# Editing a minibinder against a bacterial response regulator

The target is a response regulator receiver protein from Gammaproteobacteria.

Target sequence: MARILLIEDSPTDRAVFTQWLERGGHQVIFATNAEDGLELARKQLPDLVLMDVVLPGMSGFQATRALTRDGTTNKIPVLIVSTKSMETDRAWAMRQGAVDYVVKPPREEDLMARINQLVGAA

Starting binder: PPLYYYFFSPQEAEDFIQRAMQYGFSRRRALRLLRRHSRRLARQMGLNLYDDDGDAGDDADDADDADDLDQ

Backbone model:
Amino acid sequence: MARILLIEDSPTDRAVFTQWLERGGHQVIFATNAEDGLELARKQLPDLVLMDVVLPGMSGFQATRALTRDGTTNKIPVLIVSTKSMETDRAWAMRQGAVDYVVKPPREEDLMARINQLVGAA
Amino acid sequence: PPLYYYFFSPQEAEDFIQRAMQYGFSRRRALRLLRRHSRRLARQMGLNLYDDDGDAGDDADDADDADDLDQ
Repeated sequence: MARILLIEDSPTDRAVFTQWLERGGHQVIFATNAEDGLELARKQLPDLVLMDVVLPGMSGFQATRALTRDGTTNKIPVLIVSTKSMETDRAWAMRQGAVDYVVKPPREEDLMARINQLVGAA
Repeated sequence: PPLYYYFFSPQEAEDFIQRAMQYGFSRRRALRLLRRHSRRLARQMGLNLYDDDGDAGDDADDADDADDLDQ
């Protein structure tokens, strides 16, 4: 069982990912924008952050960089999930410190396997 | 009216359903997801809301406890 912070402003995607994560035995903490997500990450210290790129205000790329540069949160793995599918988007995500990049819509089995490896390794 | 109309307009509810179907949900499972999500929102806000469709909502399309095992 892990605590997973889901930063996602789409009500549908939040509901889908929450259902999959809870079926996998995890608890979900969610935020609908990056700023709230960063604060929750510092306060709640989740085991993994599931980060959407397209967010109101601060982008998921900027939020990922903020998490990885902050000594309080820099050990928390960040998995980016995004509709952006270009290799340059993936490369940029990895340069910001993300540990993985998944294109929406992922298959449940694929996303959950990636998440379980990350939280199990941690 | 269904509980989810407290949080979603009719168009927003349909958009939710169609997007969930892009993830592989049937329409019935997408509707169940929307209702479950709305109940979660109501609980988080401290609202004591219930679904006007009656108590059959939790198992209306999945009464055998199968929970869509064909995932």

All structures here are computed, and every verdict on binding comes from a prediction rather than a measurement.

## 1. Q22E

Gln22, in the binder's second helix, just grazes the target's Pro105. Glutamate leaves predicted binding about the same. It finds no steady partner, and binder Tyr23 loses touch with target Pro106 at no apparent cost. The starting design remains the template.

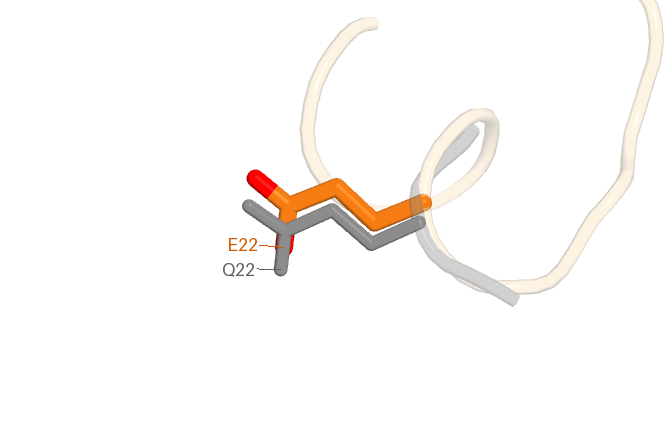
Q22E, with no target residue near enough to draw; close-ups show the old side chain in gray, the new one in orange and target residues in blue. Throughout, dashed lines are the polar contacts of just the one model drawn; some don't hold up in repeat predictions, and the text doesn't count them.

## 2. L33M

Leu33, in the binder's third helix, rests against target Ala15, Val16 and Gln19. With methionine, the modelled interaction gets weaker, and the binder cannot be placed with confidence. Both residues are hydrophobic, so leucine's compact, branched shape may be what matters. Leucine stays.

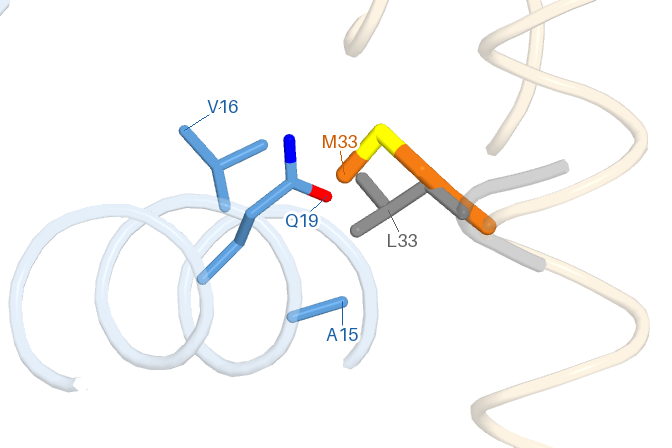
L33M beside target Ala15, Val16 and Gln19.

## 3. Q22W

Binder Gln22, with its light touch on target Pro105, now becomes tryptophan. This is predicted to boost binding. The indole lies against both Lys104 and Pro105 of the target, probably because its broad face covers nonpolar surface that glutamine and glutamate leave open. This candidate becomes the template.

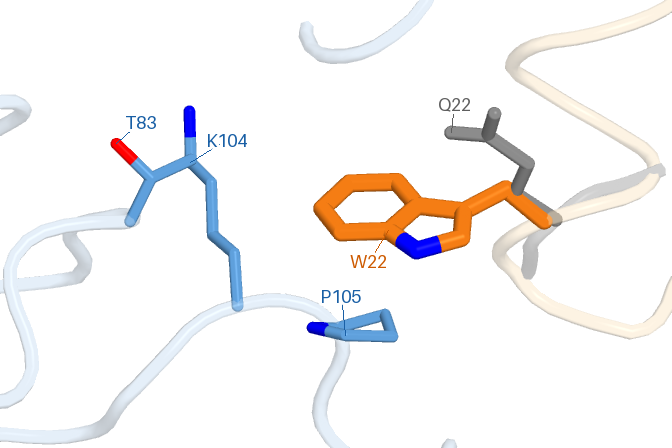
Q22W with target Thr83, Lys104 and Pro105.

## 4. D65L

Asp65 sits in the binder's acidic tail and has no lasting contact with the target. The leucine candidate ranks level with the template. Leucine finds nothing to settle against either, and the edit is dropped.

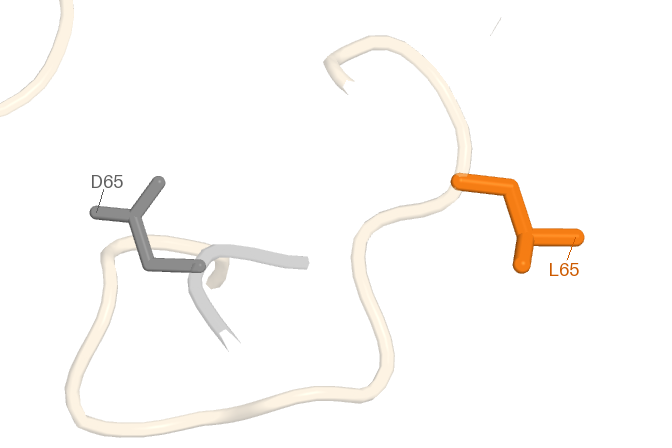
D65L, with no target residue in drawing range.

## 5. D65N

The same unengaged aspartate becomes asparagine, which keeps the shape but removes the charge. Predicted binding hardly moves, and no contact forms. Neither charge nor hydrophobicity seems to count here, so Asp65 stays.

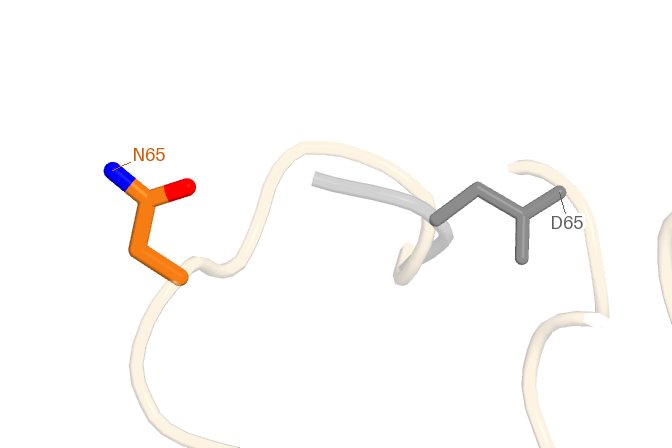
D65N, with no target residue close enough to show.

## 6. R19S

Arg19, in the binder's second helix, leans on target Thr12 and forms a salt bridge with Asp13, although it also lies near the positive Lys104. Serine is predicted to weaken binding sharply. No reliable pose emerges, plausibly because serine has neither the reach nor the charge to pair with Asp13. The template keeps arginine.

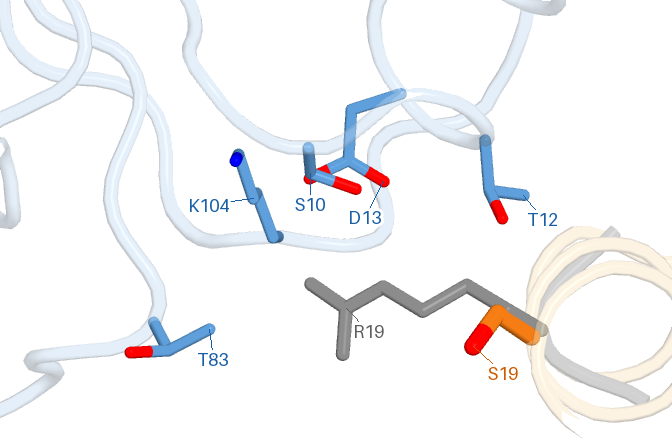
R19S among target Ser10, Thr12, Asp13, Thr83 and Lys104.

## 7. A60L

Ala60 is another binder tail residue without a steady partner. Leucine makes no real difference to the prediction. The larger side chain does not engage the target either, and is not kept.

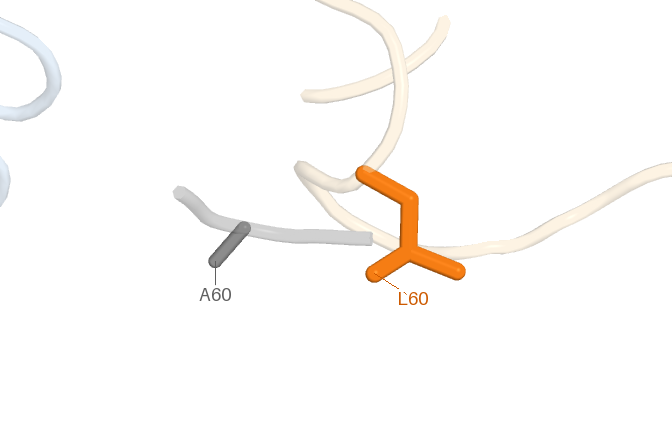
A60L, with no target residue nearby to draw.

## 8. F16V

From the binder's second helix, Phe16 covers target Pro11, Thr12 and Ala15. The valine candidate comes out behind in the prediction, and its placement is uncertain. Valine is probably too short to span these three small residues, and it is also less comfortable in a helix. Phe16 is retained.

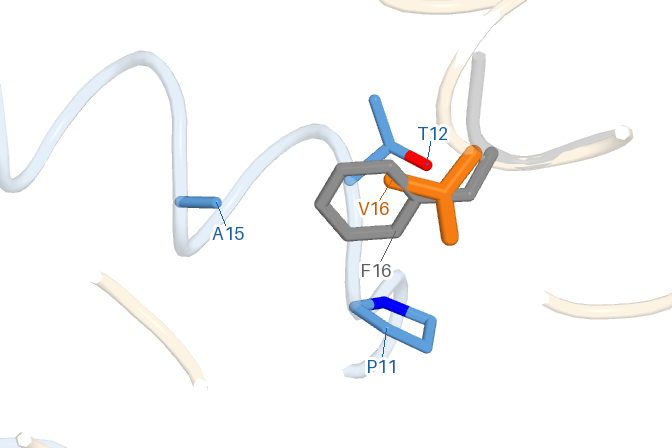
F16V next to target Pro11, Thr12 and Ala15.

## 9. Y23D

Binder Tyr23, in the second helix, hydrogen-bonds to target Asp13 and nestles among Asp13, Val16, Phe17, Trp20, Pro105 and Pro106. With aspartate, the candidate ranks far worse and has no trustworthy pose. The likely trouble is twofold: the ring leaves a largely hydrophobic pocket, and a negative charge arrives near Asp13. The edit is discarded.

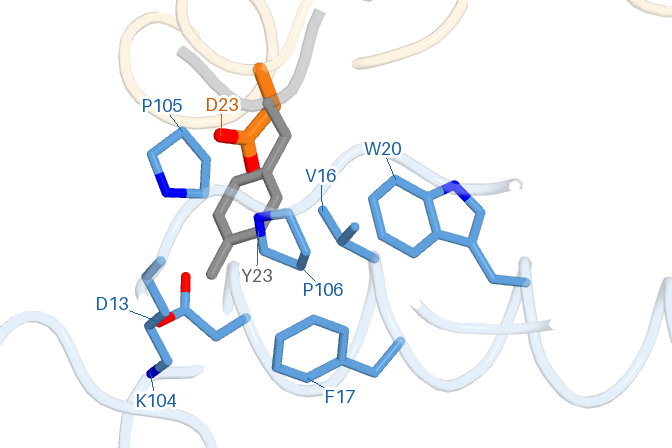
Y23D with target Asp13, Val16, Phe17, Trp20, Lys104, Pro105 and Pro106.

## 10. H37F

His37, in the binder's third helix, touches only Ala15 of the target. Phenylalanine is predicted to strengthen binding. It keeps that contact and adds target Pro11 and Arg14, which suggests that a larger, less polar ring suits the proline and the arginine's hydrocarbon stem. The edit joins Q22W in the template.

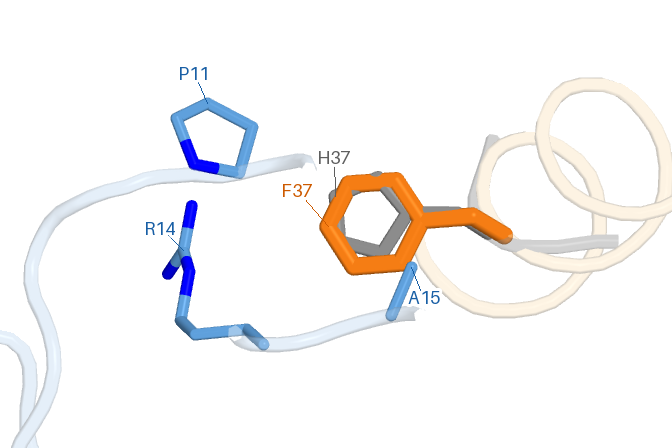
H37F beside target Pro11, Arg14 and Ala15.

## 11. Y23H

Binder Tyr23, which bonds to target Asp13 and fills the pocket beside it, is exchanged for a smaller ring. The modelled interaction gets weaker, though less so than with aspartate. Histidine preserves the hydrogen bond and still meets target Asp13, Val16, Phe17 and Pro105, but misses Trp20 and Pro106. The bond alone seems insufficient without a ring that fills the pocket, and tyrosine stays.

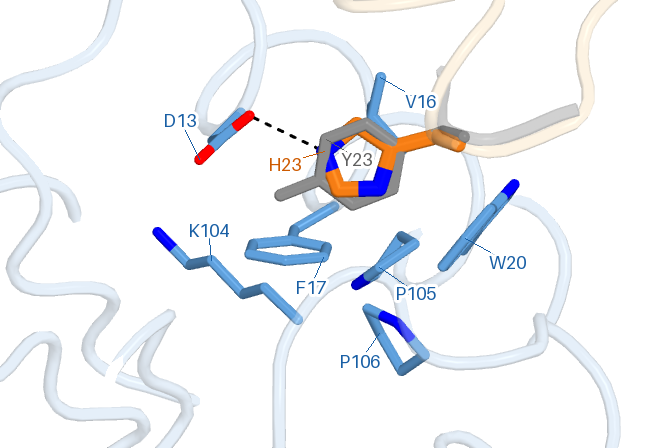
Y23H amid target Asp13, Val16, Phe17, Trp20, Lys104, Pro105 and Pro106.

## 12. Q44E

Gln44 lies farther along the binder's third helix, with no steady hold on the target. Glutamate comes out ahead in the prediction. It forms a salt bridge with target Arg14, and since the two side chains are nearly the same size, the added charge is the likely cause. Q44E is carried forward.

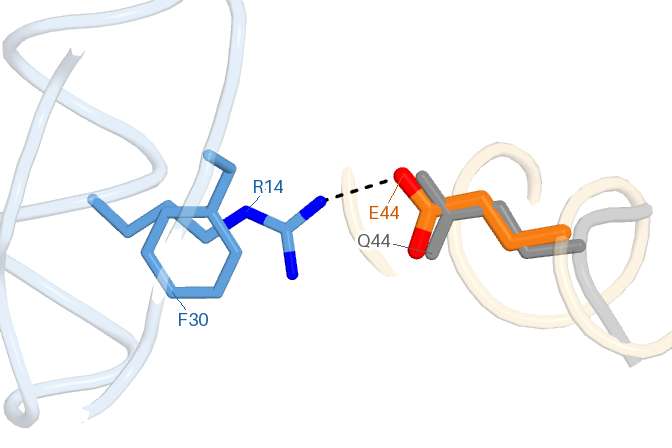
Q44E with target Arg14 and Phe30.

## 13. A56D

Ala56, in the binder's tail, makes no consistent target contact. Aspartate leaves the modelled interaction essentially unchanged. Unlike Glu44, this new charge has no partner on the target, and the template stays as it is.

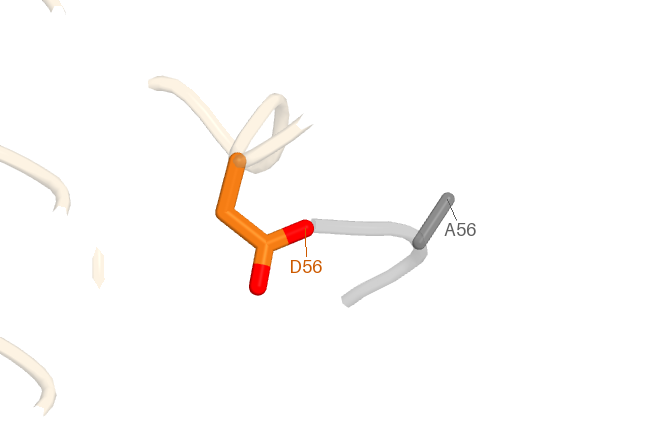
A56D, with no target residue within drawing distance.

## 14. Y5S

Tyr5 belongs to the binder's first helix and does not steadily touch the target. With serine, the candidate ranks better. Serine makes no lasting contact either, so the contacts do not explain the gain. The edit enters the template.

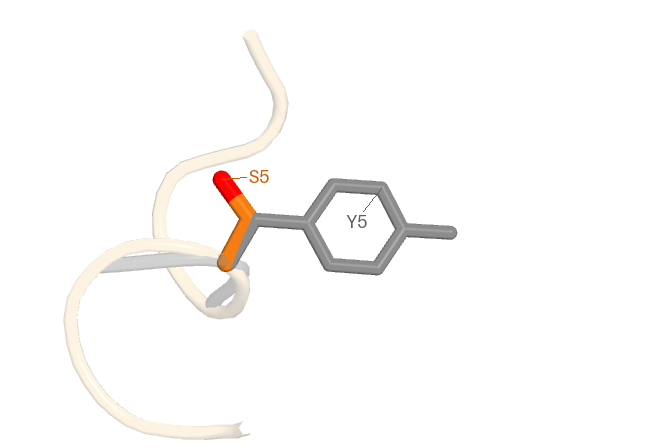
Y5S, with no target residue near enough to appear.

## 15. L33F

Binder Leu33, lying on target Ala15, Val16 and Gln19, is replaced by an aromatic ring. This is predicted to diminish binding. Phenylalanine touches the same three residues, but binder Tyr23 loses target Pro106 and binder Phe37 loses target Pro11. The extra bulk may nudge the binder out of place. Together with the methionine result, this suggests a site that is particular about shape, and leucine remains.

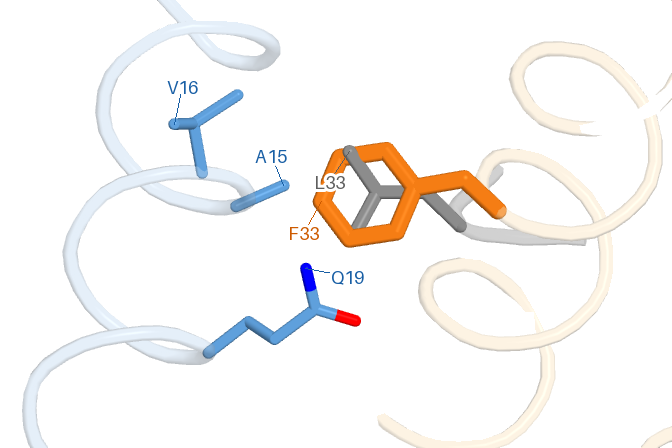
L33F against target Ala15, Val16 and Gln19.

## 16. R19M

Binder Arg19 lies against target Thr12 and Asp13, forming a salt bridge with the latter. With methionine, the modelled interaction gets much weaker. The new side chain still touches Thr12 but loses Asp13. A long neutral residue and a short one both fare badly, so the charge pair probably matters far more than any repulsion from target Lys104. Arginine is kept.

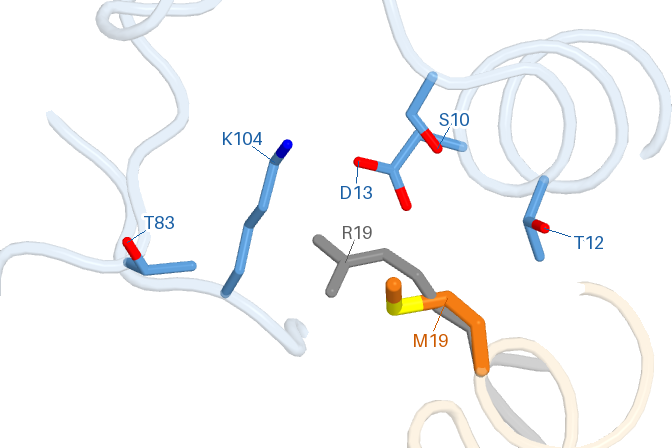
R19M with target Ser10, Thr12, Asp13, Thr83 and Lys104.

## What the target wants

The best design is Y5S+Q22W+H37F+Q44E. It ranks far better than the starting binder, and its interface is predicted with confidence.

Final binder: PPLYSYFFSPQEAEDFIQRAMWYGFSRRRALRLLRRFSRRLAREMGLNLYDDDGDAGDDADDADDADDLDQ

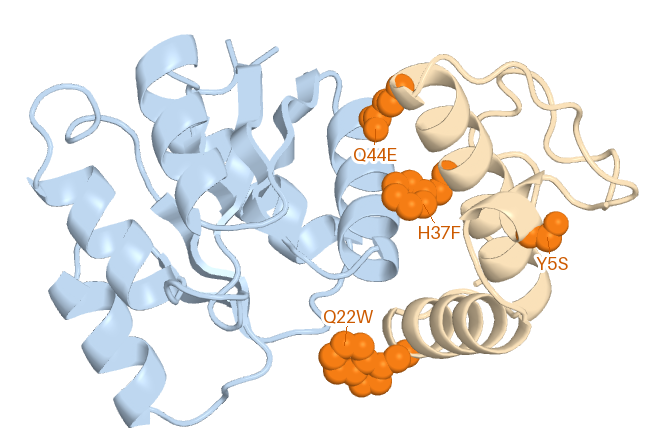
The final complex, with the target in pale blue, the binder in pale orange and side chains that differ from the start as orange spheres.

The predictions favor a binder that covers the target helix running from Pro11 to Arg23, along with the loop at Lys104 to Pro106. Two binder residues appear to anchor it, both at target Asp13: Arg19 supplies a long, positively charged side chain, and Tyr23 combines a hydrogen bond with a ring that fills the neighboring pocket.

Around them, the models prefer large aromatics at binder positions 16, 22 and 37: phenylalanine over target Pro11, Thr12 and Ala15, tryptophan on Lys104 and Pro105, and another phenylalanine across Pro11, Arg14 and Ala15. At binder position 33, leucine does better than either methionine or phenylalanine. An acid at position 44 pairs with target Arg14. Binder Phe8, Phe25, Arg36 and Arg40 also make contacts, the last a salt bridge with target Glu22, but their importance is untested.

The changes to avoid, going by these predictions, are removing the charge at binder position 19, shrinking the rings at 16 or 23, and adding bulk at 33. Serine is favored over tyrosine at position 5 for reasons that remain unclear, while the edits tried in the tail, at 56, 60 and 65, offer no predicted gain.